# A nanobody against the YqgF nuclease

The target is YqgF, a pre-16S rRNA-processing nuclease from cyanobacteria (Cyanophyceae), and the sequence used here may be a single domain of it. The site lies mainly on two helices, one offering a mix of acidic and hydrophobic side chains, the other threonines and an arginine.

Target sequence: MIYLGFDPGQQKCGVAVMDDDRQLYHHAVVSTEDSLSEILMLCDRYKVEHLIMGDQTAAKTWYDRLKTTFPQLPLTLVDERNSSLEARERYWEMYPPRGLDRLIPKGLRQPEGPIDGIVAILLIERYWQGQISRRRF

Starting nanobody: QVQLQESGGGLVQPGGSLRLSCAASGTIFSSKVMGWYRQAPGKERELVASISKSDRKFYAESVEGRFTISRDNVKNTLYLQMNSLKPEDTAMYYCRDFDTQSWGQGTQVTVSS

Folding the sequences together gives this model.
Amino acid sequence: MIYLGFDPGQQKCGVAVMDDDRQLYHHAVVSTEDSLSEILMLCDRYKVEHLIMGDQTAAKTWYDRLKTTFPQLPLTLVDERNSSLEARERYWEMYPPRGLDRLIPKGLRQPEGPIDGIVAILLIERYWQGQISRRRF
Amino acid sequence: QVQLQESGGGLVQPGGSLRLSCAASGTIFSSKVMGWYRQAPGKERELVASISKSDRKFYAESVEGRFTISRDNVKNTLYLQMNSLKPEDTAMYYCRDFDTQSWGQGTQVTVSS
């Protein structure tokens, strides 16, 4: 089964596409104004079968929009509490520092890019772990 | 309410070209996500192309390089330029406004020798 994870944001959103074998096909940060078009393209290209989204920033607005855009796809809210902190740690697992950057203490390191795409990965993984949001819309 | 009207369909030979238009009343396209869908007999509607609020363009893999989506904000019209048409492109083509979830009535495209 192919999943799309979506982390809505005020200015930027995270997206990720993964399968049941934890294979990562895509992850990115997109502007909020381009996010619907990106989701449309990814769902078509990867034949996405299930939408996963975070339950915090603008969640009701985005839930309603995705439900009406994709009425035949399951859409599940996932608890995203502390997901940004977890994503920061996951960034360094995925992109270990190189060369002289290894000398910078972990607490002083800054990711070179936005981590919202990694949050989207974590949302899919939380779904697999049963961390479903209790919010109702 | 928003009304969408497609035009420009017809019968064309393989390798031919058509330009579809979608005219809107009661809305402005320049700040909207718009798209073209198609539906062949016995199949579900599928996305063909979309255009984002910032004019980024996205295409289904089956039409990339052959089709071009565009819009004219002065005329408030969405276009689909279809080149190198194949029999597999035969379908009813629909315009969609993703903000209002409105659909047009459709225009038939038939590619046949």

Every structure and effect described here comes from computational prediction and assessment of the interface, and none is measured. Numbering runs sequentially along each chain, with no antibody scheme. Each design is compared with the parent sequence, the best one so far.

## CDR2 and CDR3 across the two helices

The binder's Ser50, in CDR2, only grazes target Ser37 and Leu40. Is predicted binding preserved in the p.Ser50Tyr variant? No, it is reduced. The variant has no reliable pose, possibly because an aromatic ring is too large for the space against the helix.

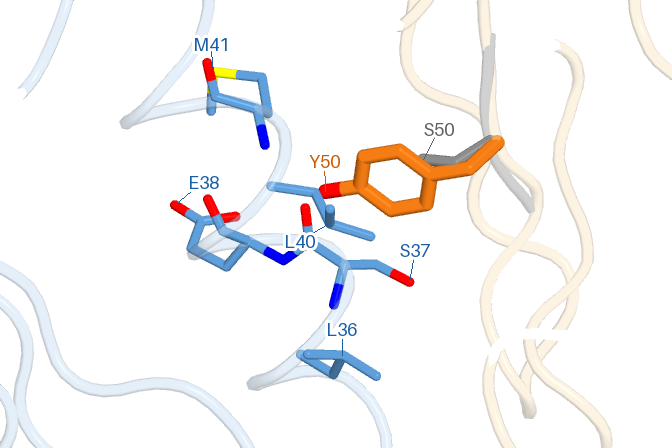
The p.Ser50Tyr variant is overlaid on the parent's pose near target Ser37 and Leu40, with the old side chain gray, the new one orange and target residues blue. These views use one predicted model apiece and draw its polar contacts as dashes; the text goes by what most predictions agree on, which may be fewer bonds.

The binder's Phe58, in CDR2, rests on target Ser37 and Met41, while its Arg96, in CDR3, hydrogen-bonds to the backbone of target Thr68. Should we expect p.Phe58Tyr with p.Arg96Gln to boost binding? No, expect a decline. The model finds no convincing placement, and this design alone cannot tell us which mutation is responsible.

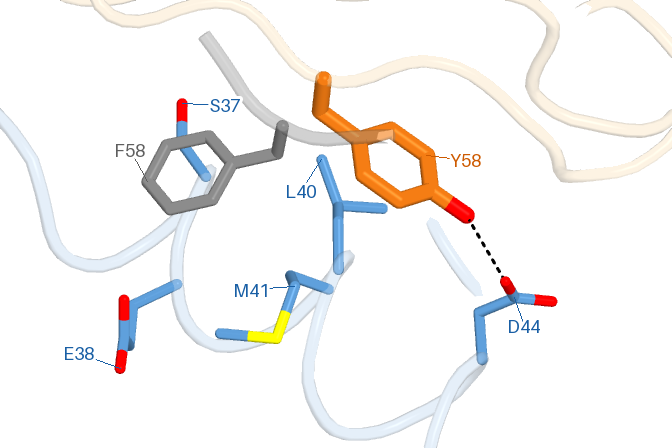
The p.Phe58Tyr mutation is shown with target Ser37, Glu38, Met41 and Asp44.

The binder's Asp99, in CDR3, has no steady partner on the target. What is the call on p.Asp99Gln: keep, cut or indifferent? Cut, since predicted binding worsens. The pose becomes uncertain, which the parent's contacts do not explain. Perhaps the negative charge favors the region around target Arg65.

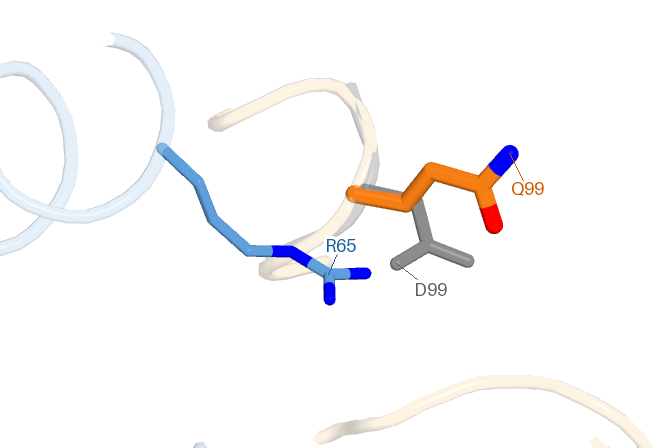
The p.Asp99Gln variant is overlaid on the parent's pose near target Arg65.

Return to the binder's Ser50, barely reaching target Ser37 and Leu40. Does binding hold up with p.Ser50Thr? It holds and is predicted to improve greatly. Thr50 packs against Leu40, suggesting that an added methyl group fills a gap too small for tyrosine. This becomes the parent sequence.

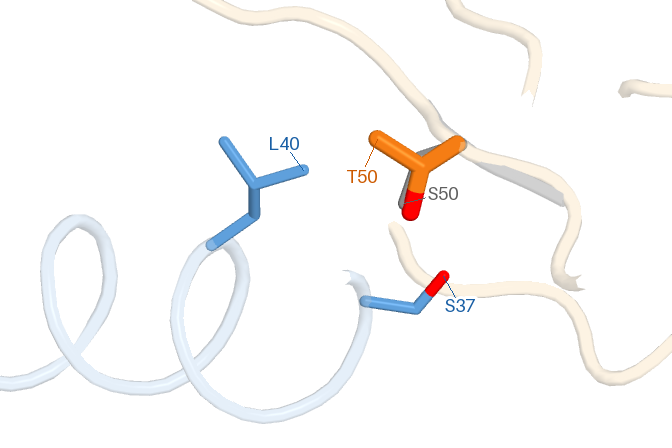
The p.Ser50Thr mutation is shown with target Ser37 and Leu40.

In this parent, the binder's Arg96 hydrogen-bonds to the backbone of target Thr68 and Thr69. Should we expect a boost from p.Arg96Gln alone? No, expect a steep decline. No dependable pose emerges. Arginine's long side chain and guanidinium group suit exposed carbonyls at a helix end, and the shorter, neutral glutamine probably cannot substitute.

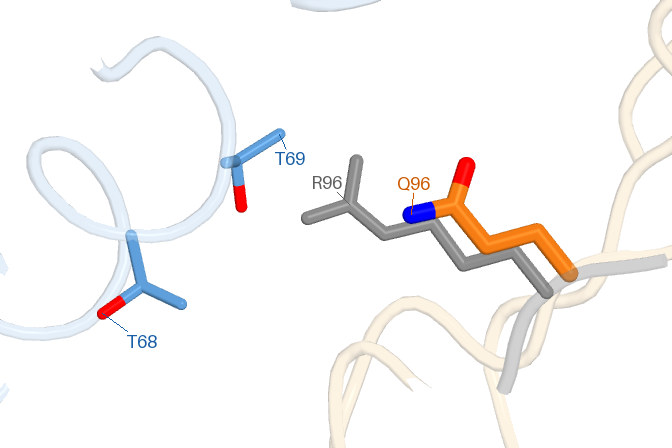
The p.Arg96Gln mutation is shown with target Thr68 and Thr69.

## CDR2 along the acidic helix

The binder's Arg56 forms salt bridges with target Asp34 and Glu38, and its Phe58 lies on Ser37 and Met41. Do we keep p.Arg56Gln with p.Phe58Ser, cut them, or shrug? Cut them, as modelled binding weakens. Gln56 merely rests against Asp34, and Ser58 retains only Met41. Either the lost charge or the lost ring could be the cause.

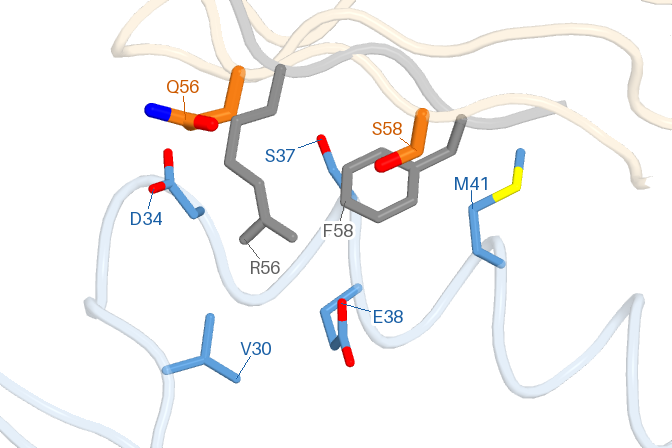
The p.Arg56Gln and p.Phe58Ser mutations are shown with target Asp34, Ser37, Glu38 and Met41.

Is binding preserved with p.Phe58Ser alone, which removes the ring from target Ser37 and Met41? Yes, it is predicted to be essentially preserved, and the parent stays. Ser58 still touches Met41, and the binder's Gln101 gains a hydrogen bond to target Thr68. The ring appears dispensable, which points to the loss of Arg56 in the previous design.

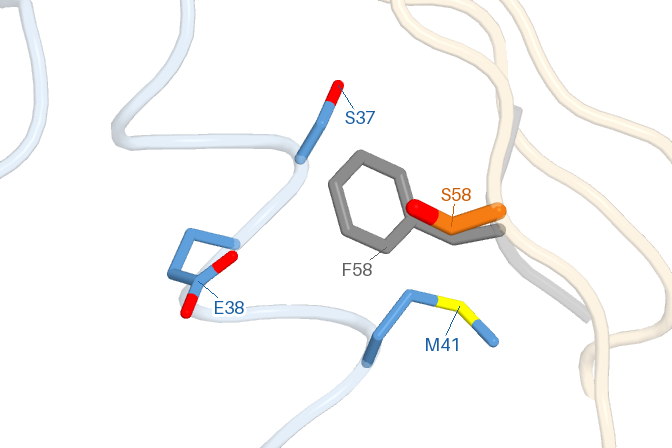
The p.Phe58Ser mutation is shown with target Ser37, Glu38 and Met41.

Take the same Phe58, against target Ser37 and Met41. Should we expect p.Phe58Tyr by itself to strengthen binding? Yes, a boost is likely. Tyr58 packs on Met41 and Asp44 and hydrogen-bonds to Asp44, although binder Leu47 leaves target Leu40 and binder Ser52 loses its hydrogen bond to target Asp34. The hydroxyl plausibly gives the ring a way to engage this helix's acidic groups. Tyr58 joins the parent sequence, and the earlier decline with p.Arg96Gln now looks attributable to the glutamine.

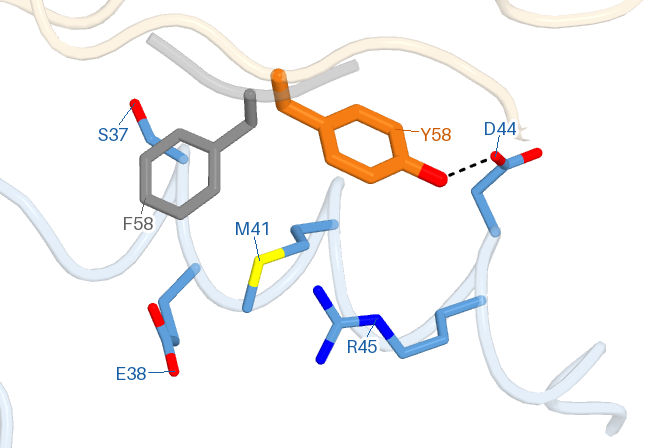
The p.Phe58Tyr mutation is shown with target Met41, Asp44 and Arg45.

## The middle and flanks of the site

The binder's Phe98, in CDR3, spans the helices, touching target Leu36, Leu40 and Thr69. Is p.Phe98Ala a keep, a cut or a matter of indifference? Indifferent, because predicted binding is flat, so the parent stands. The pose shifts, and the Ala98 backbone hydrogen-bonds to Thr69. Binder Val33, Leu47 and Thr50 settle onto target Leu36, Leu40 and Ser37, respectively, while Arg56 loses its salt bridge to Glu38 and Tyr58 leaves Asp44. The gains and losses seem to cancel.

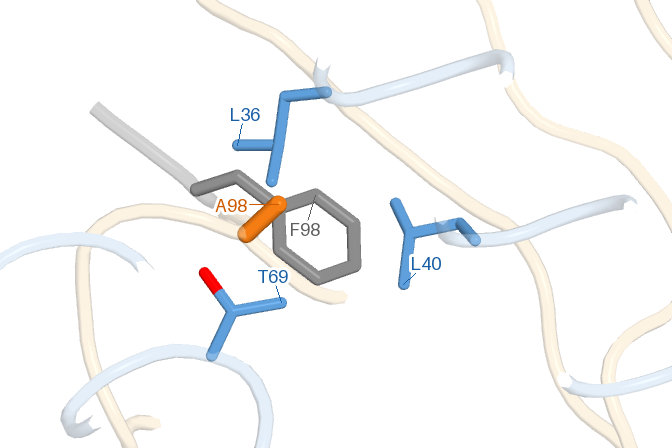
The p.Phe98Ala mutation is shown with target Leu36, Leu40 and Thr69.

The binder's Ser54, in CDR2, hydrogen-bonds to target Asp34. Is binding maintained in p.Ser54Gly? No, the prediction is for weaker binding. Gly54 scarcely reaches Asp34. The missing hydroxyl is the likely reason, and glycine may also loosen the loop.

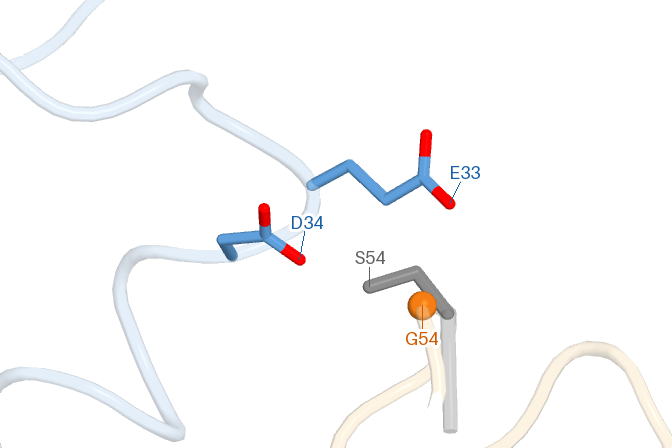
The p.Ser54Gly mutation is shown with target Glu33 and Asp34.

In CDR3, Arg96 holds the backbone of target Thr68 and Thr69, while Gln101 packs on Thr68 and hydrogen-bonds to Thr69. Should we expect p.Arg96Lys with p.Gln101Trp to help binding? No, expect a sharp fall. The nanobody can no longer be placed with confidence. Lysine keeps the charge but lacks arginine's broad hydrogen-bonding head, and tryptophan may crowd the threonines, though these effects cannot be separated.

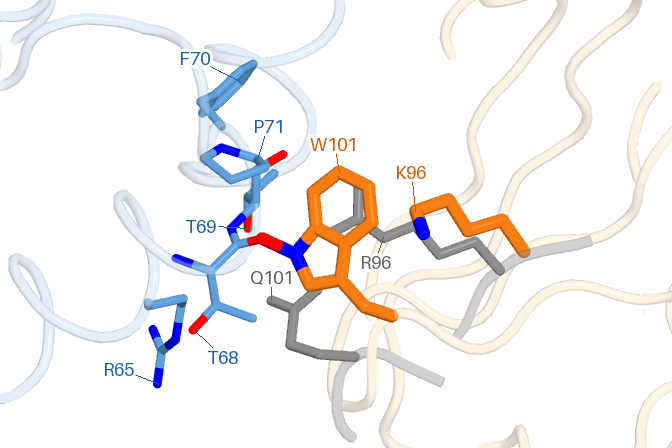
The p.Arg96Lys and p.Gln101Trp mutations are shown with target Arg65, Thr68, Thr69 and Pro71.

The binder's Tyr58 lies on target Met41 and Asp44, hydrogen-bonding to the latter. What is the verdict on p.Tyr58Arg? Cut, for computed binding worsens. Arg58 keeps Met41 and forms a salt bridge with Glu38, but binder Arg56 loses its own bridge to that residue. New contacts from binder Leu47 to target Leu40 and Met41, and from Thr50 to Ser37, do not compensate. The design seems to trade one salt bridge for another while giving up what tyrosine offers.

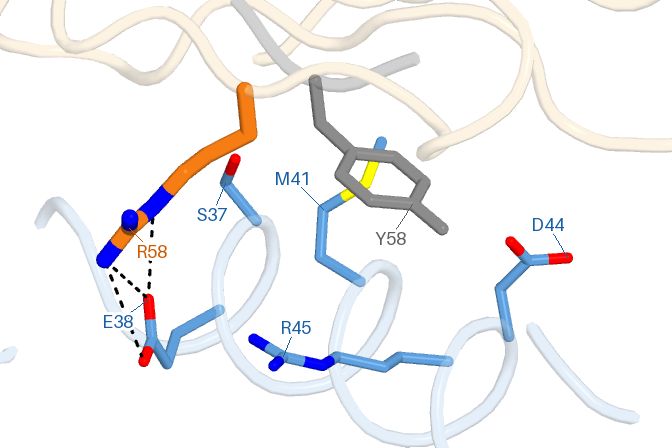
The p.Tyr58Arg mutation is shown with target Glu38, Met41 and Asp44.

The binder's Phe98 still touches target Leu36, Leu40 and Thr69, and its Gln101 engages Thr68 and Thr69. Is binding preserved when p.Phe98Ala is combined with p.Gln101Asn? It is preserved and, by prediction, improved. Ala98 bonds to Thr69 through its backbone, and Asn101 packs on Thr68. The pose shifts, bringing binder Val33 onto target Leu36 and Leu47 onto Leu40 and Met41, while the Arg56–Glu38 and Tyr58–Asp44 contacts disappear. Since Ala98 alone is neutral, the shorter amide appears to make the difference, perhaps by fitting the shifted pose better. Both mutations enter the parent sequence.

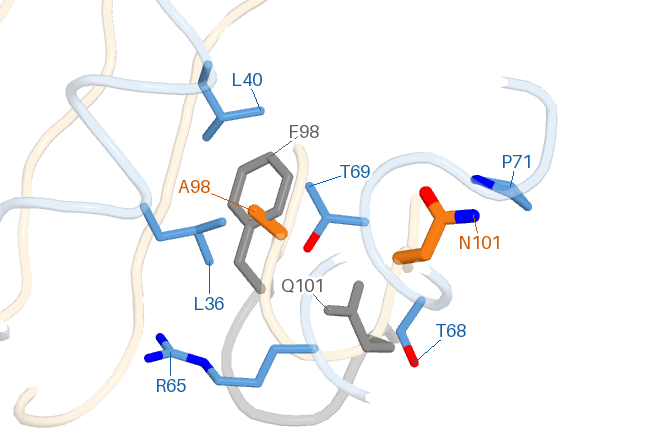
The p.Phe98Ala and p.Gln101Asn mutations are shown with target Leu36, Leu40, Thr68 and Thr69.

## Around target Ser37

The binder's Val33, in CDR1, sits against target Leu36 and Ser37. Should we expect p.Val33Ile to boost binding? No, expect a large decline. Ile33 touches only Leu36. Binder Arg56 gains a salt bridge with target Asp34, but Leu47, Thr50 and Ser52 lose their packing on Leu40, Ser37 and Asp34, respectively. The extra carbon may prop the surfaces apart.

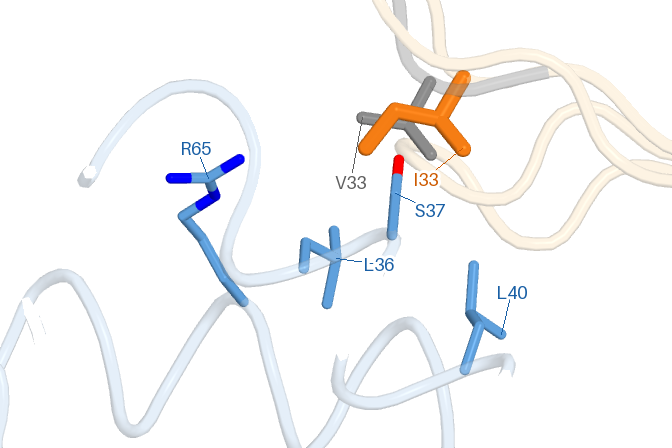
The p.Val33Ile mutation is shown with target Leu36, Ser37 and Leu40.

The binder's Ser52 packs on and hydrogen-bonds to target Asp34, with a backbone bond to Ser37, and its Arg96 bonds to the backbone of target Thr69. Keep, cut or indifferent for p.Ser52Asn with p.Arg96Tyr? Cut, since predicted binding is far worse. Asn52 retains only the hydrogen bond to Asp34, and Tyr96 just brushes Leu40 and Thr69. Binder Val33 and Thr50 come off Ser37, and binder Lys32 approaches the like-charged target Arg65, despite new polar contacts elsewhere. Losing Arg96 is a plausible cause, but Asn52 may contribute.

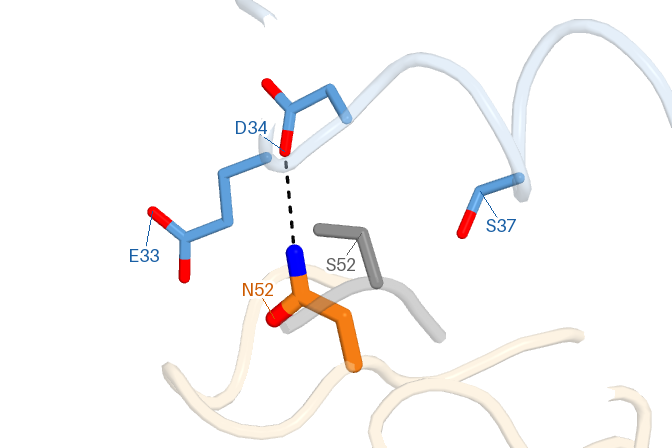
The p.Ser52Asn mutation is shown with target Glu33, Asp34 and Ser37.

## The whole interface

The best design carries p.Ser50Thr, p.Phe58Tyr, p.Phe98Ala and p.Gln101Asn. It has a confidently modelled interface and is predicted to bind far better than the starting nanobody.

Final sequence: QVQLQESGGGLVQPGGSLRLSCAASGTIFSSKVMGWYRQAPGKERELVATISKSDRKYYAESVEGRFTISRDNVKNTLYLQMNSLKPEDTAMYYCRDADTNSWGQGTQVTVSS

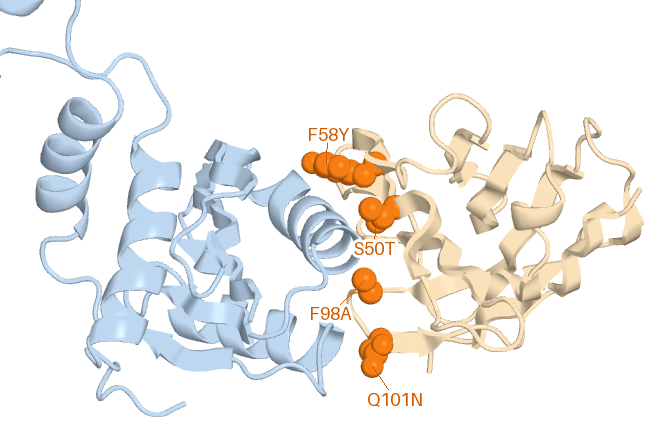
The final complex is shown with the target pale blue, the binder pale orange and the side chains that differ from the start as orange spheres.

So what does this target want? Against its Leu36, Ser37 and Leu40, the predictions favor a close fit from compact binder side chains, Val33 and Thr50, with framework Leu47 covering Leu40, Met41 and Asp44. Around target Asp34, they favor the small hydroxyls of Ser52 and Ser54, with Arg56 alongside. Position 58 does best as tyrosine, which in the final pose lies on Met41 and hydrogen-bonds to Glu38.

At the other helix, the predictions favor Arg96 against the backbone of target Thr69, since every design replacing it fares worse, and Asp99, which ends up in a salt bridge with target Arg65. They also favor the small Ala98 and Asn101 as a pair. They argue against extra bulk at binder positions 33 and 50, glycine at 54, arginine at 58, and removing the charges at 56, 96 and 99.